The target is a DUF4160 domain-containing protein from Atopobiaceae, possibly a single domain of it.

Target sequence: MPKILVFGTFVLYFWAGENNEPIHVHVGVRRPADGDAKFWLTRDGGCIVARPGGLSKSDLRDIQRFIVQNHTYIVSKWVEFYEGIEPRFYQ

Starting nanobody, numbered sequentially along the chain: QVQLQESGGGLVQPGGSLRLSCAASGSISSLYLMGWYRQAPGKQREPVAISGDPSPPYYAEPVKGRFTISRDNAQNKVYLQMNSLKPEDTAVYYCWLLQLDSSSSSWGQGTQVTVSS

Predicted structure:
Amino acid sequence: MPKILVFGTFVLYFWAGENNEPIHVHVGVRRPADGDAKFWLTRDGGCIVARPGGLSKSDLRDIQRFIVQNHTYIVSKWVEFYEGIEPRFYQ
Amino acid sequence: QVQLQESGGGLVQPGGSLRLSCAASGSISSLYLMGWYRQAPGKQREPVAISGDPSPPYYAEPVKGRFTISRDNAQNKVYLQMNSLKPEDTAVYYCWLLQLDSSSSSWGQGTQVTVSS
Repeated sequence: MPKILVFGTFVLYFWAGENNEPIHVHVGVRRPADGDAKFWLTRDGGCIVARPGGLSKSDLRDIQRFIVQNHTYIVSKWVEFYEGIEPRFYQ
Repeated sequence: QVQLQESGGGLVQPGGSLRLSCAASGSISSLYLMGWYRQAPGKQREPVAISGDPSPPYYAEPVKGRFTISRDNAQNKVYLQMNSLKPEDTAVYYCWLLQLDSSSSSWGQGTQVTVSS
């Protein structure tokens, strides 16, 4: 599970074996865990909460803002992580 | 195969500016990202800037406000305008291209940027 970015106590990462899903990122507190928050990235540079993962609404908004600011980087890391698989966006 | 050719590196004083250029040629898919990585002696290669479309460009924190990436899609070129250069910007700068539909990346040979008085 590569950590791709850190935002305060939050860790953004990919989960192995999700290569047939739209581009997304998991977000855990300090370390990856089952049930962590999940965000889909959209083609237009945004993101959508797929699973809140027990995070507050304010934390989810802060994380979404951070993901949007780093959208291009996250896409680049997804494509590199799932080499050989054409990526697609949720929307 | 994609070939990348960088140009524009050199020696410059602190506070100075340089403009890097990179041209991509070969079999390039219709969907790709282009950008710049750098590697200083003894350090890992790190991203500097990645052009986005329609998303905003990505900039590494140390270069925000000083570097600007731009892209000429018609000619498959990417440029990096580097202003207010500091000694810590000294590195080999590599052009990078990622083909989204094949998930393959290509690297240039690198161009040296040296910032010193």

All structures and binding effects described here are computed, and none has been measured.

## Trp96Val and Leu98Ile

What happens when the nanobody's CDR3 takes Trp96Val and Leu98Ile? The design ranks worse and has no reliable placement on the target. Leu98 originally rests against the target's helical Ser76 and Val79, while Trp96 only grazes Ser76 and Glu80. Lost bulk or altered branching could spoil that fit. The template, meaning the best design so far, remains the starting sequence.

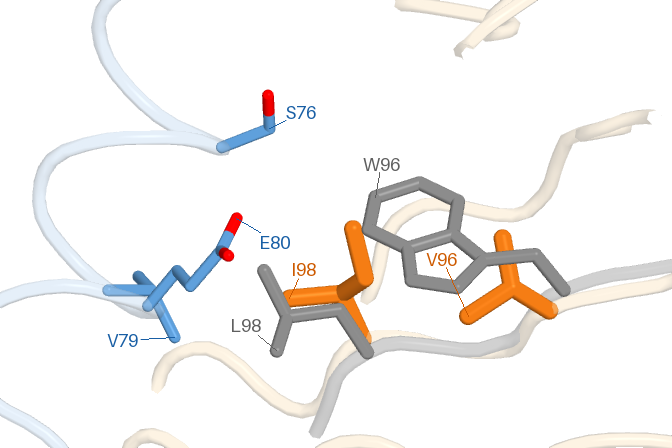
Trp96Val and Leu98Ile beside target Ser76, Val79 and Glu80, with old side chains gray, new ones orange and target residues blue. These views use one predicted model apiece and draw its polar contacts as dashes; the text counts only contacts that most of the models share.

## Pro54Gln and Tyr58His

How does CDR2 respond to Pro54Gln with Tyr58His? Computed binding goes down sharply, and the complex becomes uncertain. In the template, Pro54 touches the target's Asp44 and Tyr58 lies against its Tyr73. Histidine's smaller, more polar ring may partner Tyr73 less well, though either substitution could be responsible.

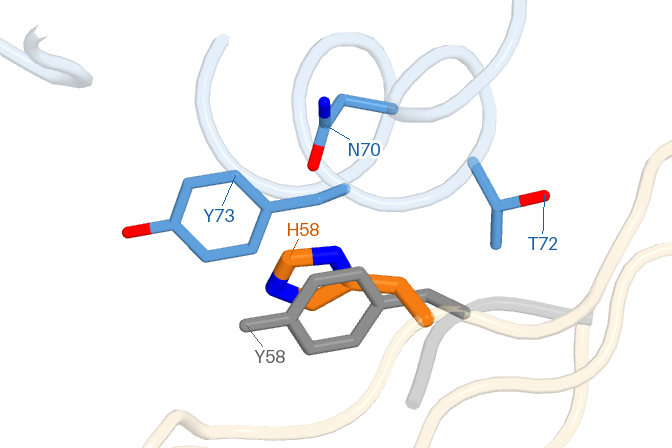
Tyr58His near target Asn70, Thr72 and Tyr73.

## Asp53Ser

Does Asp53Ser, at a CDR2 position with no steady target contact, make a difference? It underperforms badly in silico, with no dependable binding arrangement. Contacts do not explain this, though the aspartate might help shape its own loop.

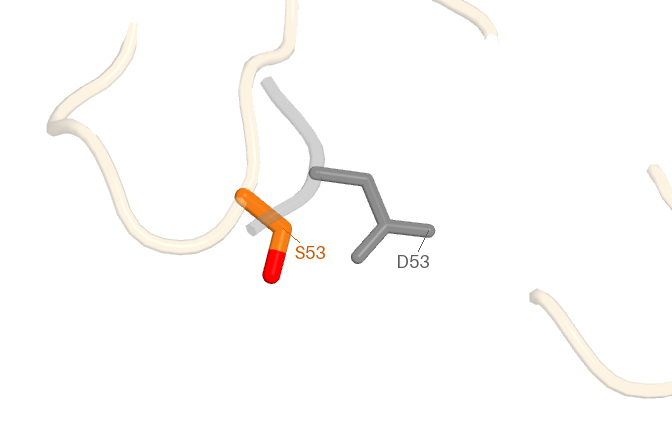
Asp53Ser, with no target residue close enough to draw.

## Leu33Gln and Tyr58Val

What about Leu33Gln in CDR1 and Tyr58Val in CDR2? The calculation strongly disfavors the pair and cannot settle on a complex. The template's Leu33 meets target Ser76, and its Tyr58 meets target Tyr73. One substitution adds polarity and the other removes a ring, so both plausibly weaken packing against the helical surface.

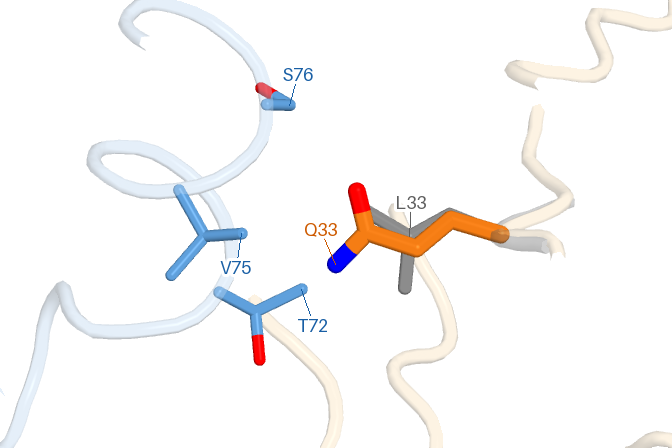
Leu33Gln, overlaid on the template's pose, near target Thr72, Val75 and Ser76.

## Leu100Thr

What does Leu100Thr do in CDR3? It is predicted to diminish binding greatly, leaving the nanobody's position unresolved. Leu100 makes a hydrophobic contact with the target's Val79, which the shorter, more polar threonine probably cannot reproduce.

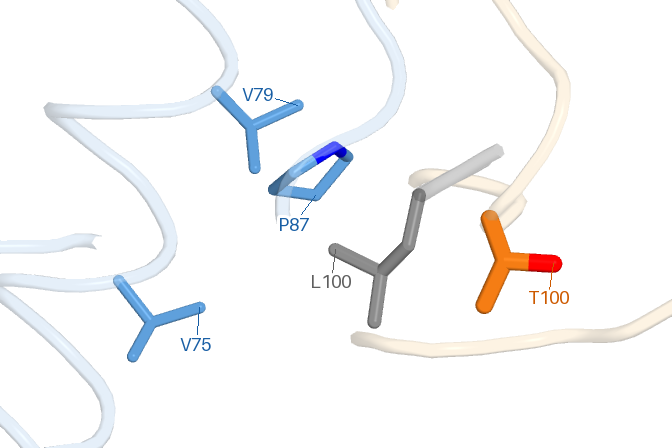
Leu100Thr, overlaid on the template's pose, near target Val75, Val79 and Pro87.

## Pro54Asp

How does Pro54Asp fare on its own? This design ranks worse and lacks a trustworthy pose. The nanobody's Pro54 sits against target Asp44, so an aspartate here might be repelled. It also gives up proline's restraint on the CDR2 backbone.

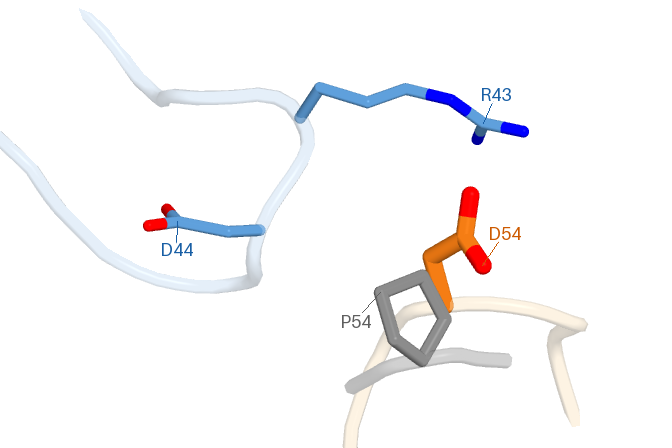
Pro54Asp, overlaid on the template's pose, near target Arg43 and Asp44.

## Leu33Thr and Trp96Lys

What follows from Leu33Thr together with Trp96Lys? Computed binding drops steeply, and no clear docking emerges. Both original residues face the target's Ser76, Leu33 closely and Trp96 lightly. Lysine could in principle pair with target Glu80, but the combined loss of hydrophobic surface may matter more.

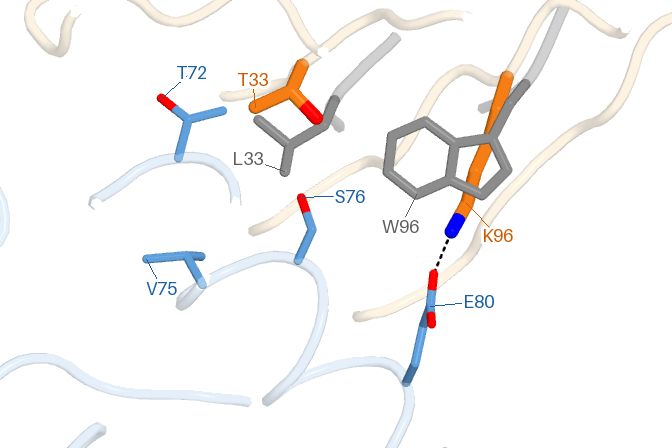
Leu33Thr and Trp96Lys near target Thr72, Val75, Ser76 and Glu80.

## Pro54Gly

What if Pro54Gly removes that CDR2 side chain altogether? The design ranks far worse, with its placement in doubt. Glycine has no side chain to replace proline's contact with target Asp44, and may loosen the loop. Charge repulsion cannot account for this result.

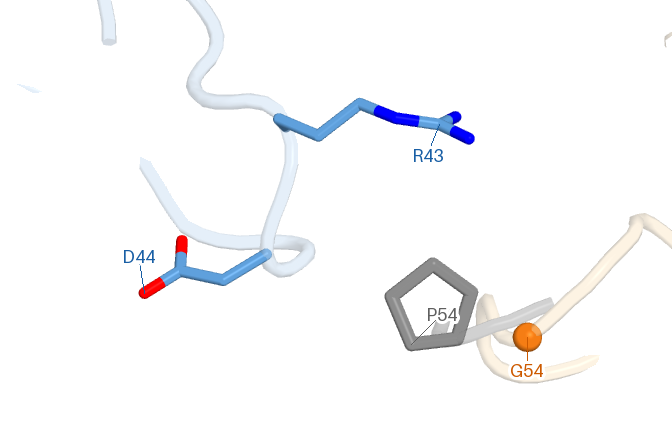
Pro54Gly, overlaid on the template's pose, near target Arg43 and Asp44.

## Gly52Arg and Ser103Asp

How do Gly52Arg in CDR2 and Ser103Asp in CDR3 perform? They are heavily disfavored by the calculation, which finds no convincing complex. Gly52 just brushes target Thr72, while Ser103 touches target Glu83 and hydrogen-bonds to the backbone of Ile85. Arginine may crowd CDR2, or aspartate may be repelled by the acidic target loop.

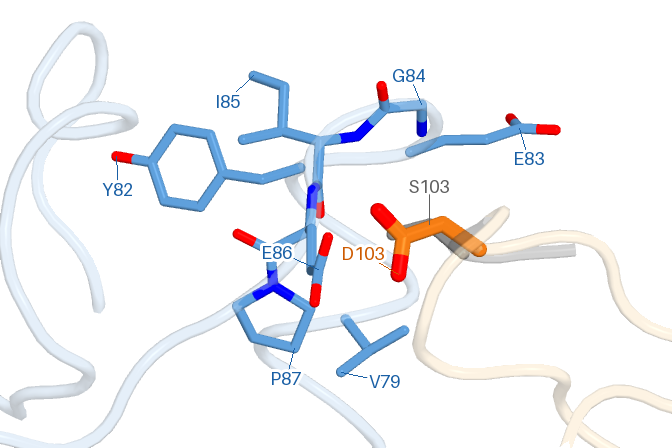
Ser103Asp, overlaid on the template's pose, near target Glu83, Ile85 and Glu86.

## Ser55Asp

Where does Ser55Asp leave the design? It underperforms by a wide margin in silico, without a well-defined pose. In CDR2, Ser55 nestles against the target's His71 and hydrogen-bonds to it. A negative charge may be hard to accommodate there, particularly with target Asp44 nearby.

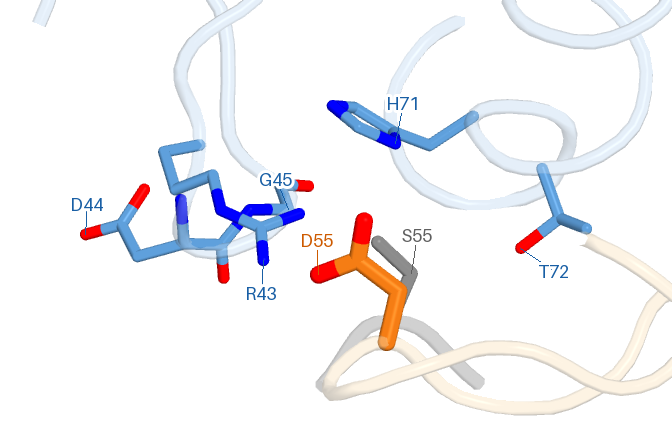
Ser55Asp, overlaid on the template's pose, near target Arg43, Asp44 and His71.

## Ser51Lys and Ser103Arg

What do two positive charges, Ser51Lys and Ser103Arg, bring? Predicted binding falls a long way, and the docking is unreliable. The nanobody's Ser51 only skims target Thr72, and Ser103 lies by target Glu83. Arginine looks complementary to that glutamate, but either long side chain may fit poorly.

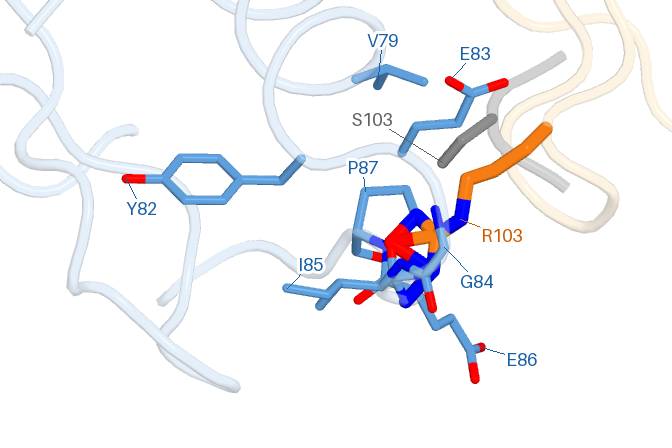
Ser103Arg near target Glu83, Ile85 and Glu86.

## Pro54Tyr

How does an aromatic ring, through Pro54Tyr, affect CDR2? The design ranks far worse and yields no credible arrangement. Tyrosine replaces the compact proline next to target Asp44. Since small and large replacements have both lost ground, proline may support the starting pose through loop shape.

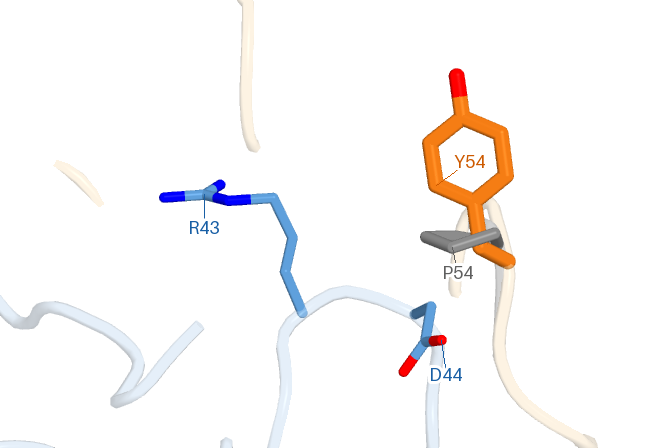
Pro54Tyr near target Arg43 and Asp44.

## Leu100Ile and Ser103Ile

What comes of Leu100Ile and Ser103Ile in CDR3? The pair is predicted to diminish binding markedly, and the interface is left undefined. Isoleucine, like threonine, branches near the backbone and may not meet target Val79 as Leu100 does. At 103, it removes the hydroxyl available to bond with the backbone of target Ile85. Their effects cannot be separated.

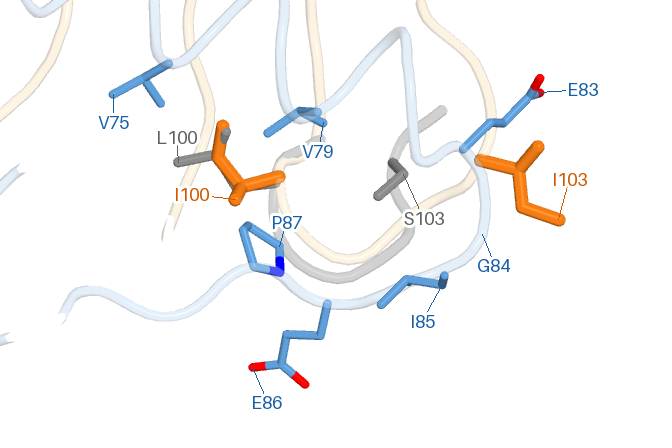
Leu100Ile and Ser103Ile, overlaid on the template's pose, near target Val79, Glu83 and Ile85.

## Leu33Phe and Ser55Tyr

What happens with Leu33Phe in CDR1 and Ser55Tyr in CDR2? This design outperforms the template in silico and replaces it. Where leucine reached target Ser76, Phe33 covers Thr72, Val75 and Ser76. Tyr55 gives up serine's hydrogen bond to target His71 but lies against both His71 and Arg43.

Elsewhere, the nanobody's Pro54 leaves target Asp44, and its Asp101 leaves Glu86. Broader aromatic packing probably outweighs these losses, though neither ring can be credited alone.

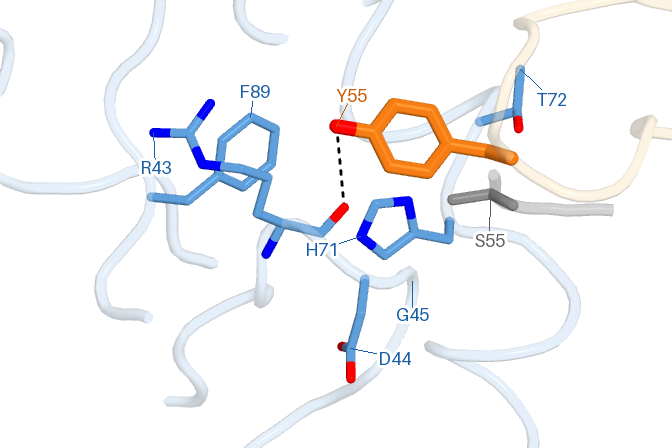
Ser55Tyr near target Arg43, His71 and Thr72.

## Tyr58Trp

How does Tyr58Trp change the picture in CDR2? Computed binding goes up, and the substitution joins the template. Trp58 keeps tyrosine's contact with target Tyr73, and also rests on and hydrogen-bonds to Asn70. The nanobody's Ile50 now reaches Tyr73 too. A broad ring with a hydrogen-bond donor appears to suit this site, consistent with the poor showing of the pairs containing histidine or valine here.

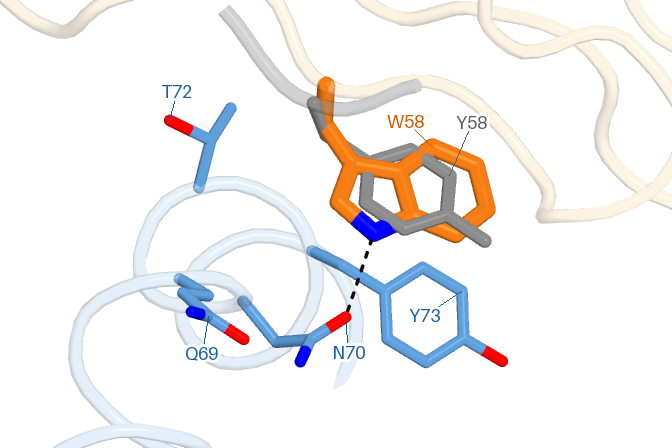
Tyr58Trp near target Asn70, Thr72 and Tyr73.

## Pro54Arg and Ser103Pro

What is the effect of Pro54Arg with Ser103Pro? The calculation favors the pair, which becomes part of the template. By now Pro54 has no steady target contact, and Arg54 brings a like charge close to target Arg43. Ser103 in the preceding template touches target Val79 and Glu83 and bonds to the backbones of Val79 and Gly84, whereas Pro103 holds no lasting contact.

These local changes do not explain the gain, but a shift in the fit might. The nanobody's Tyr32 gains target Val79 and Pro87, and Tyr55 gains Val75. Meanwhile Tyr55 loses its contact with Gly45 and a bond to the Arg43 backbone, and Leu100 leaves Val79. Proline may reshape CDR3, although its contribution is not isolated.

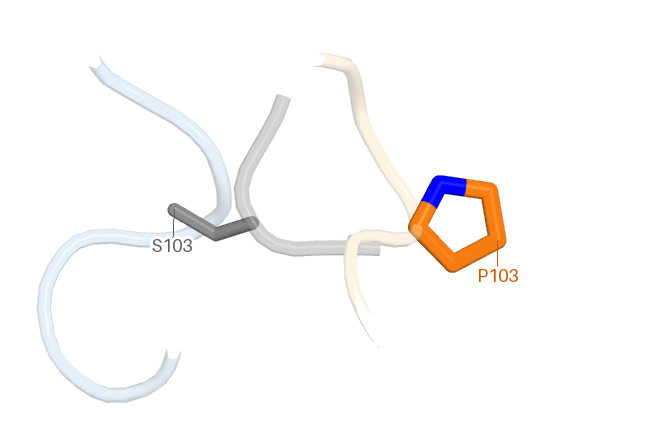
Ser103Pro, with the old binder overlaid on the new pose and no target residue close enough to draw.

## Tyr32Phe and Asp101Ile

What do Tyr32Phe in CDR1 and Asp101Ile in CDR3 achieve? The design ranks about the same, so the template is kept. Phe32 retains target Val79 and Pro87 and adds Val75, while Ile101, like aspartate, only grazes Glu83 and Gly84. The nanobody's Leu100 regains Val79 and Ser102 meets Glu83, without a net benefit. The ring at 32 seems to matter more than its hydroxyl.

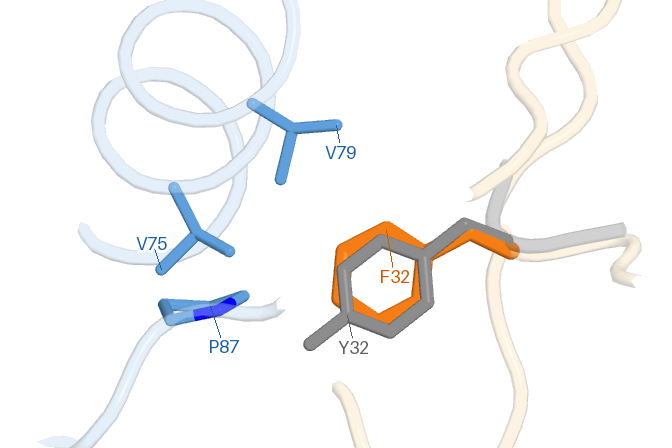
Tyr32Phe near target Val75, Val79 and Pro87.

## What the target wants

The best design carries Leu33Phe, Pro54Arg, Ser55Tyr, Tyr58Trp and Ser103Pro. It ranks far better than the start, and its interface is predicted with confidence.

Its sequence is: QVQLQESGGGLVQPGGSLRLSCAASGSISSLYFMGWYRQAPGKQREPVAISGDRYPPWYAEPVKGRFTISRDNAQNKVYLQMNSLKPEDTAVYYCWLLQLDSPSSSWGQGTQVTVSS

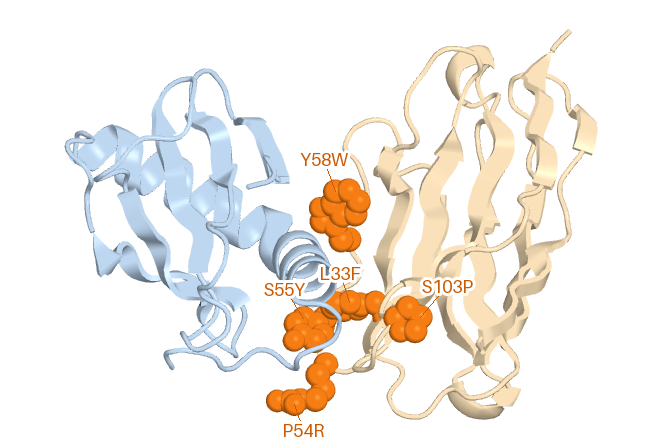
The final complex, with the target pale blue, the nanobody pale orange and side chains that differ from the start as orange spheres.

The predictions favor aromatic coverage of the target's helical surface from Asn70 to Glu80. The nanobody's Phe33 and Tyr55 share target Thr72 and Val75, with Phe33 extending to Ser76. Trp58 lies on Thr72 and Tyr73 and bonds to Asn70, the only gain traced to a single substitution. A ring at nanobody position 32, tyrosine or phenylalanine, covers Val79 and Pro87.

Nonpolar side chains complete the modelled fit: the nanobody's Pro47 and Ile50 meet target Tyr73, Leu98 spans Ser76, Val79 and Glu80, and Leu100 now touches Glu86. Hydrogen bonds link nanobody Tyr37 to target Lys77, Ser105 to Glu80, and Pro56, through backbone, to Thr72.

The calculations argue against aspartate at nanobody position 55, threonine at 100 and serine in place of Asp53. Less directly, paired substitutions warn against polar residues at 33, smaller ones at 58, and replacing Trp96 or Leu98. Positions 54 and 103 appear to depend on context, since arginine and proline are favored together, in the aromatic-rich template, without any clear attraction of their own to the target.